Designing an antibody Fv against a flavin reductase like protein

The target was a flavin reductase like domain-containing protein from Actinomycetes, possibly a single domain of it. Its site was a surface of strands and loops, rich in arginine, with prolines, tryptophans and acidic residues among them.

Target sequence: MPEGVRTQTKGAADAGPPPGPEEFRAVLSRLASGVVAVTGLDSEGRPAGLTVSSFVSVSLDPPLVSFCVARTSRTWPLLRAGGRVCVNILSEGQAADAARFAVRDADRFGGVRWRPSPAGLPVLDGGLAWLECTVREEHGAGDHDIVICHVDRLRGTGEAGPLVRFRGGYGRLEPSFD

Starting antibody: VH: EVQLVQSGPELKKPGASVKVSCKASGYGATHYVLNWVRQAPGQGLEWMGWIISATGQTTYADDFKGRFVFSLDTSVSTAYLQISSLKAEDTAVYYCERIGPNWNWGQGTLVTVSS VL: DIQVTQSPSSLSASVGDRVTITCITSTDISNILNWYQQKPGKVPKLLISGASELEPGVPSRFSGSGSGTDFTLTISSLQPEDVATYYCLQLYDDPYTFGQGTKVEIK

Co-folded model of the target and the binder:
């Protein structure tokens, strides 16, 4: 009789498969984030916008920011073609605006009040701040692109609390951590 | 490139009304934001307000609230400035200026108010 | 309203001179200021946006600097074709406000 049933150790298989998209989103959504609307003009001068909760500062000098866009976004190619975008930091009263710019194939600017930035880009009424940006770099990262922008001009505009994304929903920040 | 062509000079009497047009033409002319700017004879530039072609939303400087009205006809890519109850001090050149990509000015419209 | 004080109101300089025009704002406007040139009998023309960003086709002898409340337009070597009135515009907040203008002449 042949000797030696060779048992395979479980050590190499103990890690299991990488997390699936649903588990990944569920766990990552426990990280509260701010919400921005990235707005601009397409090549025809029409307003366009998309909601992002991945906005961060990157550098003070030069002043750089970043956000991630899905490669399936139909809006990002329109904004990229204009070369300049406005990042609108949304207030707690703007959950409807955030939802509007997250919906695929909707008239996103119907009934939206906005005013021009110095470069004529859409600045949403009621926001906390706007950043007028030039798109500098785009880096592929799985199913998203990391977009890096230079901040050309910026302004704080509101004193309300921020719109917060948490566990797949919109909320607000309670005052002070005292 | 977008071009802005304004209506010709106007001679009016006090108390009349005038409507100045600013027609946008060229590639990308369907959506724009316009400043209106006044320059009285021998004077500097004075910002009057803006209008957004996509929404009709307006803002007026305080001195221009009331008798001055911005409007649009988007079917012909034309913005209008209407001035009612004209006064002698309304004599000026009125400019439209496009805010945004390819900043440019209309050629100006002289409005003269004289008895 | 944001007040803009432009100085000088006029100046006269020789061809080749360095010319400096200033605008001072009543509040911090970051870099949200434009410079315009208006030649005699002509429409205004945007030279500089964002305090320092030179518009396409504008000669490199023009430059802008400043942030906050103090802003400067410089012509490094004045040319005969630079005879004009220059205006700054704050567009930080409504109402937007022009400086009163600086008339530049050749001696």
């Amino acid at each position: 009789m042949p000797e030696g049933v060779r048992t395979q150790t479980k050590g190499a298989a103990d890690a299991g498969p990488p997390p699936g998209p649903e588990e990944f989103r569920a766990v990552l959504s426990r990280l509260a984030s701010g919400v921005v609307a990235v707005t601009g003009l397409d090549s025809e001068g029409r307003p366009a916008g998309l909601t992002v909760s991945s906005f961060v500062s990157v550098s003070l000098d030069p002043p750089l920011v970043s956000f991630c866009v899905a490669r399936t976004s139909r809006t990002w190619p329109l904004l990229r073609a204009g070369g300049r975008v406005c990042v609108n930091i949304l207030s707690e009263g703007q959950a409807a605006d955030a939802a509007r710019f997250a919906v695929r194939d909707a008239d996103r600017f119907g009934g939206v009040r906005w005013r021009p930035s110095p470069a004529g880009l859409p600045v949403l009424d009621g926001g906390l701040a706007w950043l007028e940006c030039t798109v500098r770099e785009e880096h592929g990262a799985g199913d998203h692109d990391i977009v890096i922008c230079h901040v050309d001009r910026l302004r704080g505009t509101g004193e309300a609390g921020p719109l917060v994304r948490f566990r797949g929903g919109y909320g607000r920040l309670e005052p002070s951590f005292d | 490139e977008v071009q802005l062509v304004q209506s010709g000079p106007e001679l009016k009497k006090p108390g009349a009304s005038v409507k100045v047009s600013c027609k946008a033409s060229g590639y990308g002319a369907t959506h724009y934001v316009l400043n209106w700017v006044r320059q009285a004879p021998g004077q500097g530039l004075e910002w009057m307000g803006w209008i957004i072609s996509a929404t009709g939303q307006t803002t007026y400087a305080d001195d221009f609230k009331g008798r001055f009205v911005f409007s649009l006809d988007t079917s012909v890519s034309t913005a209008y400035l209407q001035i009612s109850s004209l006064k002698a001090e309304d004599t000026a050149v009125y400019y439209c200026e496009r805010i945004g990509p390819n900043w440019n000015w209309g050629q100006g419209t002289l409005v003269t108010v004289s008895s | 309203d944001i007040q803009v004080t432009q100085s000088p109101s006029s100046l006269s300089a020789s061809v080749g001179d360095r010319v400096t025009i200033t605008c001072i704002t009543s509040t911090d406007i970051s870099n949200i200021l434009n410079w315009y040139q208006q030649k005699p009998g002509k429409v205004p023309k945007l030279l500089i946006s964002g305090a320092s960003e030179l518009e396409p086709g504008v000669p490199s002898r023009f430059s802008g600097s400043g942030s906050g409340t103090d802003f400067t337009l410089t012509i490094s070597s004045l040319q005969p074709e630079d005879v004009a009135t220059y205006y700054c515009l704050q567009l930080y907040d409504d109402p937007y406000t022009f400086g009163q203008g600086t008339k530049v002449e050749i001696k």

All structures and outcomes here were computed, and none was measured in an experiment. Antibody residues carry H: or L: for the heavy or light chain, and target residues have no prefix. Numbering runs sequentially along each chain. Each trial was compared with the best design so far, called the reference.

At the start, the heavy chain lay against Glu44 to Arg46 and Trp114 to Pro116. The light chain covered Pro118 and formed salt bridges with Arg84, Arg115 and Arg155.

Trial 1 changed L:Ile32 to Phe in CDR-L1 and L:Asp94 to Glu in CDR-L3, and predicted binding was stronger. The phenylalanine kept the isoleucine's partners, Pro118, Trp130 and Arg153, whose broad faces may suit a ring. The glutamate only grazed Arg115, where the aspartate had formed a salt bridge. Neither mutation was tested alone, and both entered the reference.

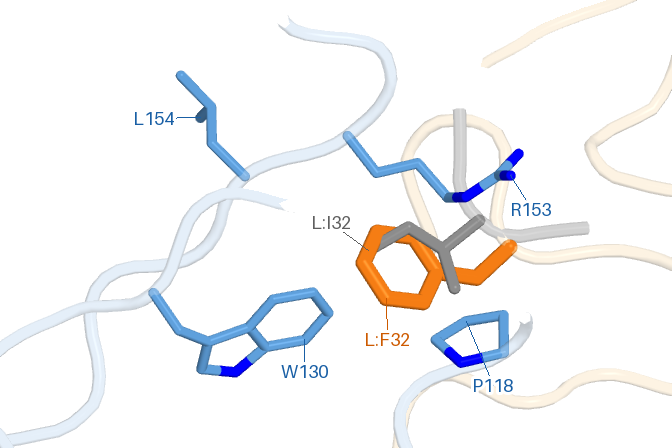
L:Ile32 to Phe beside Pro118, Trp130 and Arg153, with the old side chain gray, the new one orange and target residues blue. Only one of the repeated predictions is pictured each time, with dashes for its possible hydrogen bonds; some don't hold up in repeat predictions, and the text doesn't count them.

Trial 2 combined H:Tyr27 to Arg in CDR-H1 with H:Ile99 to Val in CDR-H3, and ranked about the same. The tyrosine had only brushed Ser43, and the arginine found no lasting partner. The smaller valine traded packing on Gly120 for glancing contacts along Ser117 to Gly120. Little seemed to be at stake in either exchange, and the reference stayed.

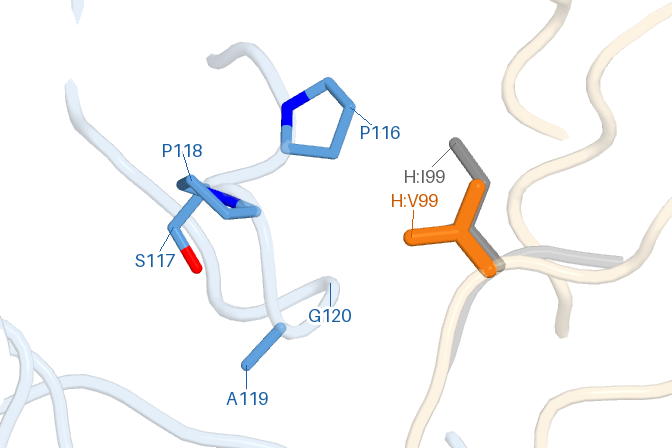
H:Ile99 to Val beside the target stretch from Pro116 to Gly120.

Trial 3, H:Ala54 to Tyr in CDR-H2 and L:Ser49 to Phe in the framework, was predicted to strengthen binding. The alanine had reached only Pro47, whereas the tyrosine also lay against Phe109 and hydrogen bonded to Asp107. The serine had lacked a stable contact, but the phenylalanine met Arg84, Pro118, Ala119 and Arg153. Both rings plausibly filled unused space, though their contributions could not be separated. Both were carried forward.

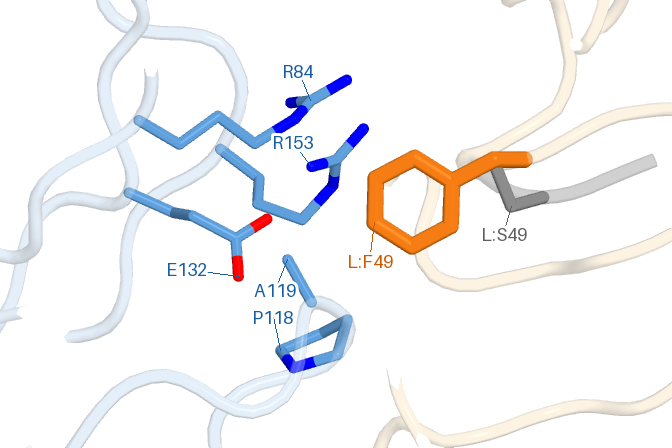
L:Ser49 to Phe among Arg84, Pro118, Ala119 and Arg153.

Trial 4 took H:Val33 to Phe in CDR-H1 and H:Gly100 to Ala in CDR-H3, and ranked far worse. The valine had rested on Trp114 and Pro116, while the phenylalanine kept only Pro116. At H:100, a faint touch on Ala119 became packing against Gly120. The ring may have been too bulky, or the loop may have needed glycine's flexibility. Neither mutation was kept.

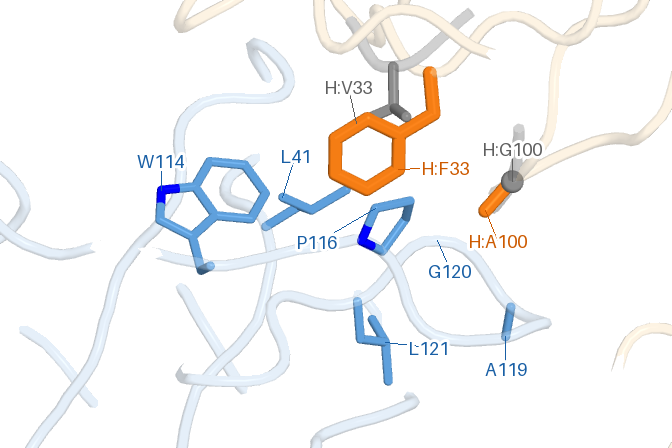
H:Val33 to Phe and H:Gly100 to Ala near Trp114, Pro116, Ala119 and Gly120.

Trial 5 changed only H:Val33 to Thr, and the design was more likely to bind, by the model. Threonine has valine's branched shape, with a hydroxyl replacing one methyl. It held Pro116 and gave up Trp114, while H:Trp103 gained contact with Ala119. No new hydrogen bond appeared, so the contacts did not fully explain the gain. This design became the reference.

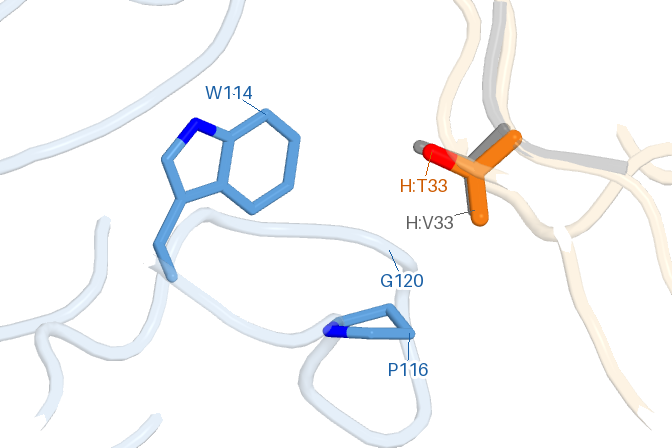
H:Val33 to Thr with Trp114, Pro116 and Gly120.

Trial 6 paired L:Phe49 to Tyr with L:Tyr92 to Gln in CDR-L3, and predicted binding was much weaker. The new tyrosine hydrogen bonded to Arg84 but lost Pro118 and Ala119. The glutamine retained packing and a backbone hydrogen bond with Arg155, but lacked the old side chain's hydrogen bond. Either loss could have outweighed the added bond, and the reference stood.

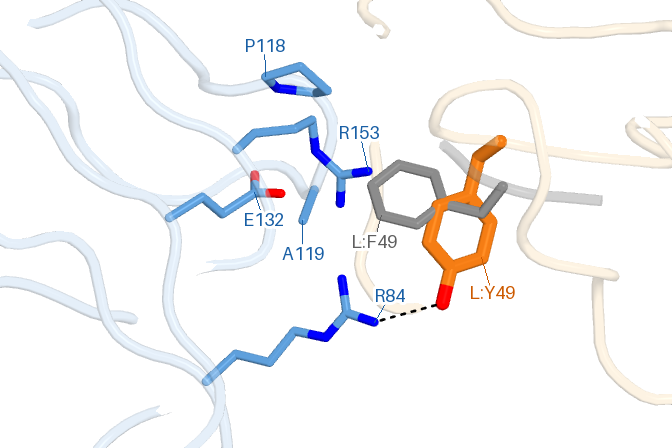
L:Phe49 to Tyr among Arg84, Pro118, Ala119 and Arg153.

Trial 7, H:Tyr54 to Pro with L:Tyr96 to Phe in CDR-L3, was expected to hurt greatly. Proline gave up Pro47, Phe109 and Asp107, and the nearby H:Thr55 lost Trp114. Its constrained backbone may also have distorted the loop. The light-chain mutation removed only a marginal contact with Pro116, making proline the likelier, though unproven, cause. Both were dropped.

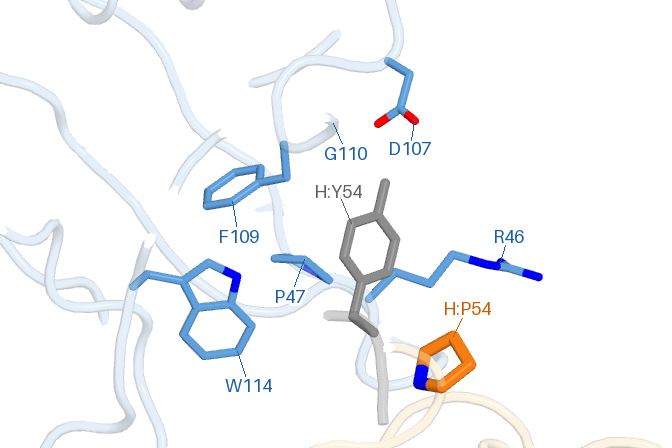
H:Tyr54 to Pro near Pro47, Asp107, Phe109 and Trp114.

Trial 8 changed L:Tyr92 to Leu alone and ranked worse. Leucine preserved the packing and backbone hydrogen bond with Arg155, but had no hydroxyl for the side-chain bond. L:Phe32 also lost its contact with that arginine. Hydrophobic bulk alone apparently could not replace tyrosine, which stayed in the reference.

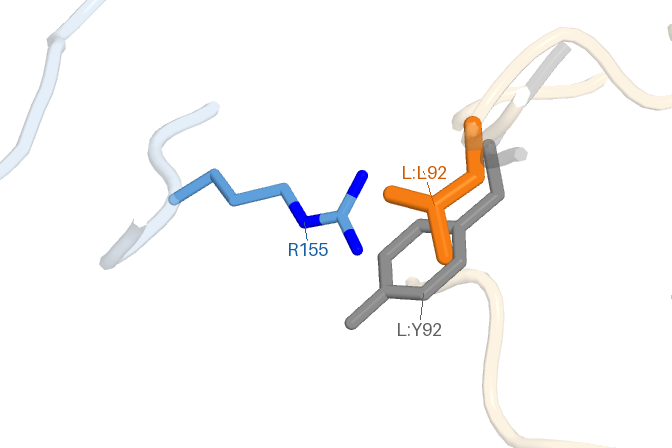
L:Tyr92 to Leu beside Arg155.

Trial 9 introduced H:His31 to Ser in CDR-H1 and L:Leu91 to Asn in CDR-L3, leaving predicted binding essentially unchanged. Serine kept the backbone-to-backbone hydrogen bond with Glu44 and the packing against Gly45 and Arg46, and added a bond to the Gly45 backbone. Asparagine sat on Pro118 as leucine had. The preserved contacts probably explained the tolerance, but neither mutation was adopted.

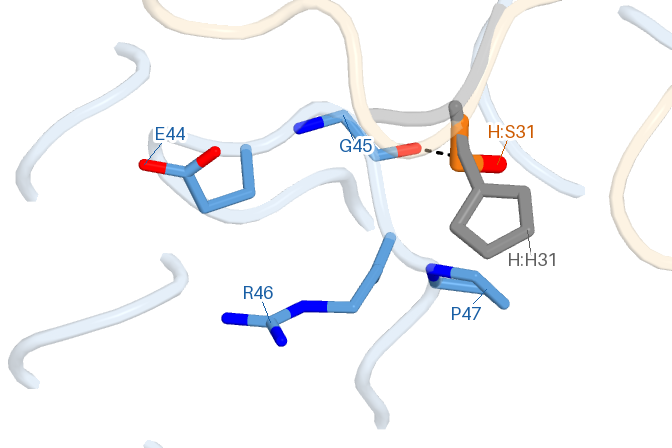
H:His31 to Ser alongside Glu44, Gly45, Arg46 and Pro47.

Trial 10, H:Thr33 to Val with L:Asn31 to Tyr in CDR-L1, was predicted to weaken binding sharply. Valine regained Trp114, but had already ranked below threonine in trial 5. The asparagine had hydrogen bonded to Arg153 and the Asp152 backbone, whereas tyrosine merely leaned on Arg153. Losing those bonds probably added to the cost, and the reference was retained.

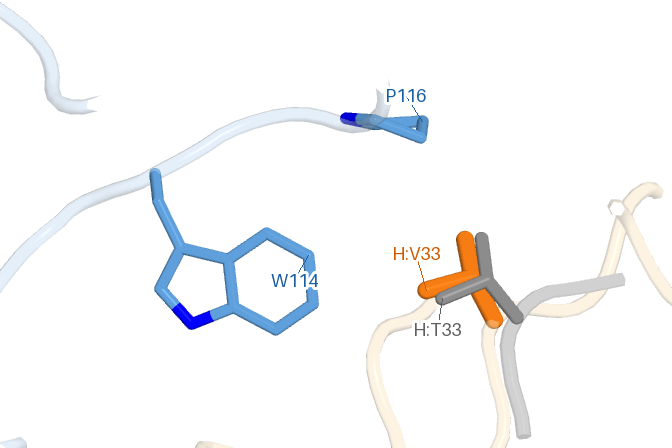
H:Thr33 to Val beside Trp114 and Pro116.

Trial 11 changed H:Gly28 to His in CDR-H1 and L:Asn31 to Ile, and ranked far worse. The model could not place this variant reliably, so its contacts were unknown. The glycine had only skimmed Ser43 and Glu44. An isoleucine side chain cannot make asparagine's hydrogen bonds, which offered one possible reason. Neither mutation went forward.

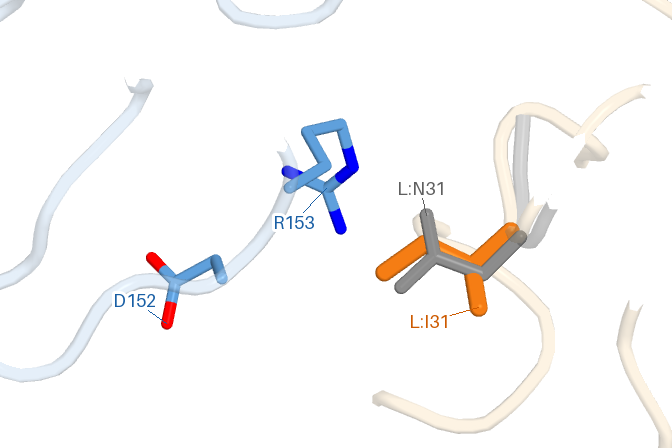
L:Asn31 to Ile near Asp152 and Arg153, with the variant laid onto the reference pose.

Trial 12 made H:Tyr54 to Glu and, in CDR-L2, L:Glu53 to Asp, and the design was less likely to bind, by the model. Glutamate at H:54 kept Pro47 but lost Phe109 and the bond to Asp107, whose negative charge might have repelled it. At L:53, the salt bridge with Arg84 faded to a slight touch, presumably because aspartate is one carbon shorter. The pair was set aside.

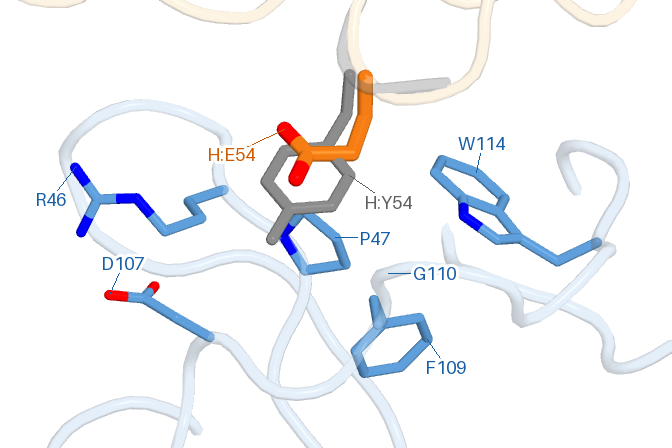
H:Tyr54 to Glu near Arg46, Pro47, Asp107 and Phe109.

Trial 13 joined H:Gly28 to Lys with L:Tyr92 to His, and predicted binding was far weaker. Lysine scarcely reached Glu44, and H:Thr30 lost its packing there. Histidine, like glutamine and leucine, held the backbone bond and packing with Arg155 without the side-chain bond. That recurring loss suggested a need for tyrosine's reach and hydroxyl, although replacing the glycine may also have mattered. The reference was unchanged.

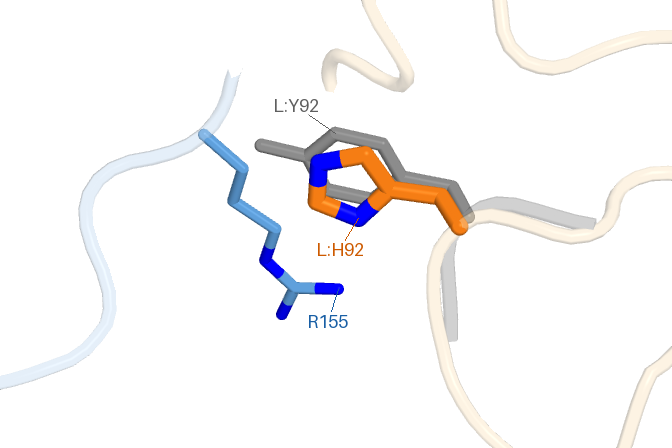
L:Tyr92 to His beside Arg155.

Trial 14, L:Phe49 to Ser with L:Glu53 to Asp, was expected to hurt. Serine surrendered the ring's packing and only grazed Arg153, while aspartate again failed to bridge to Arg84. Both mutations withdrew contacts from that arginine, a plausible reason for the decline, and neither was kept.

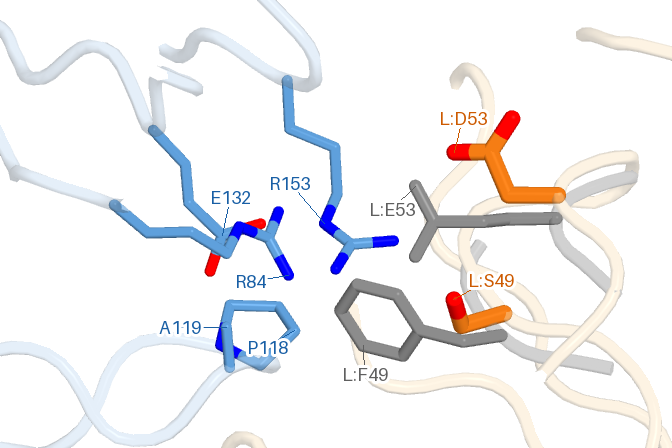
L:Phe49 to Ser and L:Glu53 to Asp near Arg84, Pro118, Ala119 and Arg153.

The best design overall came from trial 5. It carried H:Val33 to Thr, H:Ala54 to Tyr, L:Ile32 to Phe, L:Ser49 to Phe and L:Asp94 to Glu. It ranked far better than the start and had a confidently predicted interface, in which L:Glu94 did form a salt bridge with Arg115.

Final antibody: VH: EVQLVQSGPELKKPGASVKVSCKASGYGATHYTLNWVRQAPGQGLEWMGWIISYTGQTTYADDFKGRFVFSLDTSVSTAYLQISSLKAEDTAVYYCERIGPNWNWGQGTLVTVSS VL: DIQVTQSPSSLSASVGDRVTITCITSTDISNFLNWYQQKPGKVPKLLIFGASELEPGVPSRFSGSGSGTDFTLTISSLQPEDVATYYCLQLYDEPYTFGQGTKVEIK

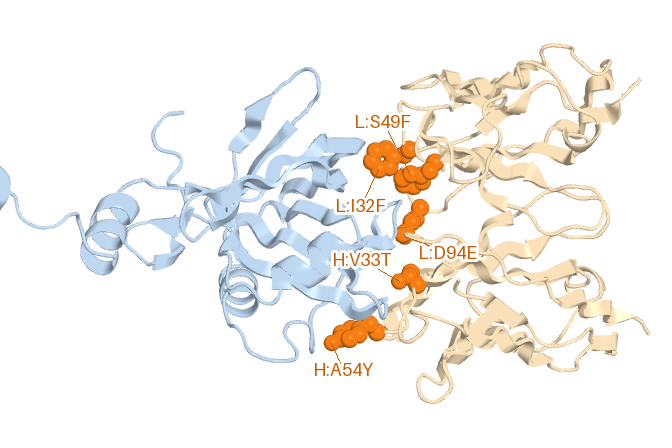
The final complex, with the target pale blue, the antibody pale orange and side chains that differ from the start as orange spheres.

Against this target, the predictions favored designs with aromatic rings over the prolines and arginines: phenylalanines at L:32 and L:49 around Pro118 and Arg153, and tyrosines that both packed and hydrogen bonded at H:54, by Pro47, Phe109 and Asp107, and at L:92, on Arg155. They favored a small threonine at H:33 against Pro116, alongside the unvaried H:Trp50, H:Ile52 and H:Gln57 on Arg113 to Pro116. Polar contacts came from L:Asn31 to Asp152 and Arg153, and from L:Glu53, L:Asp93 and L:Glu94 to Arg84, Arg155 and Arg115, respectively.

The predictions disfavored designs that replaced either tyrosine, put serine or tyrosine at L:49, shortened L:Glu53, made L:31 hydrophobic, or added bulk at H:28, H:33 or H:100. Only the preferences for threonine over valine at H:33 and tyrosine over leucine at L:92 rested on single mutations. The others were inferred from pairs.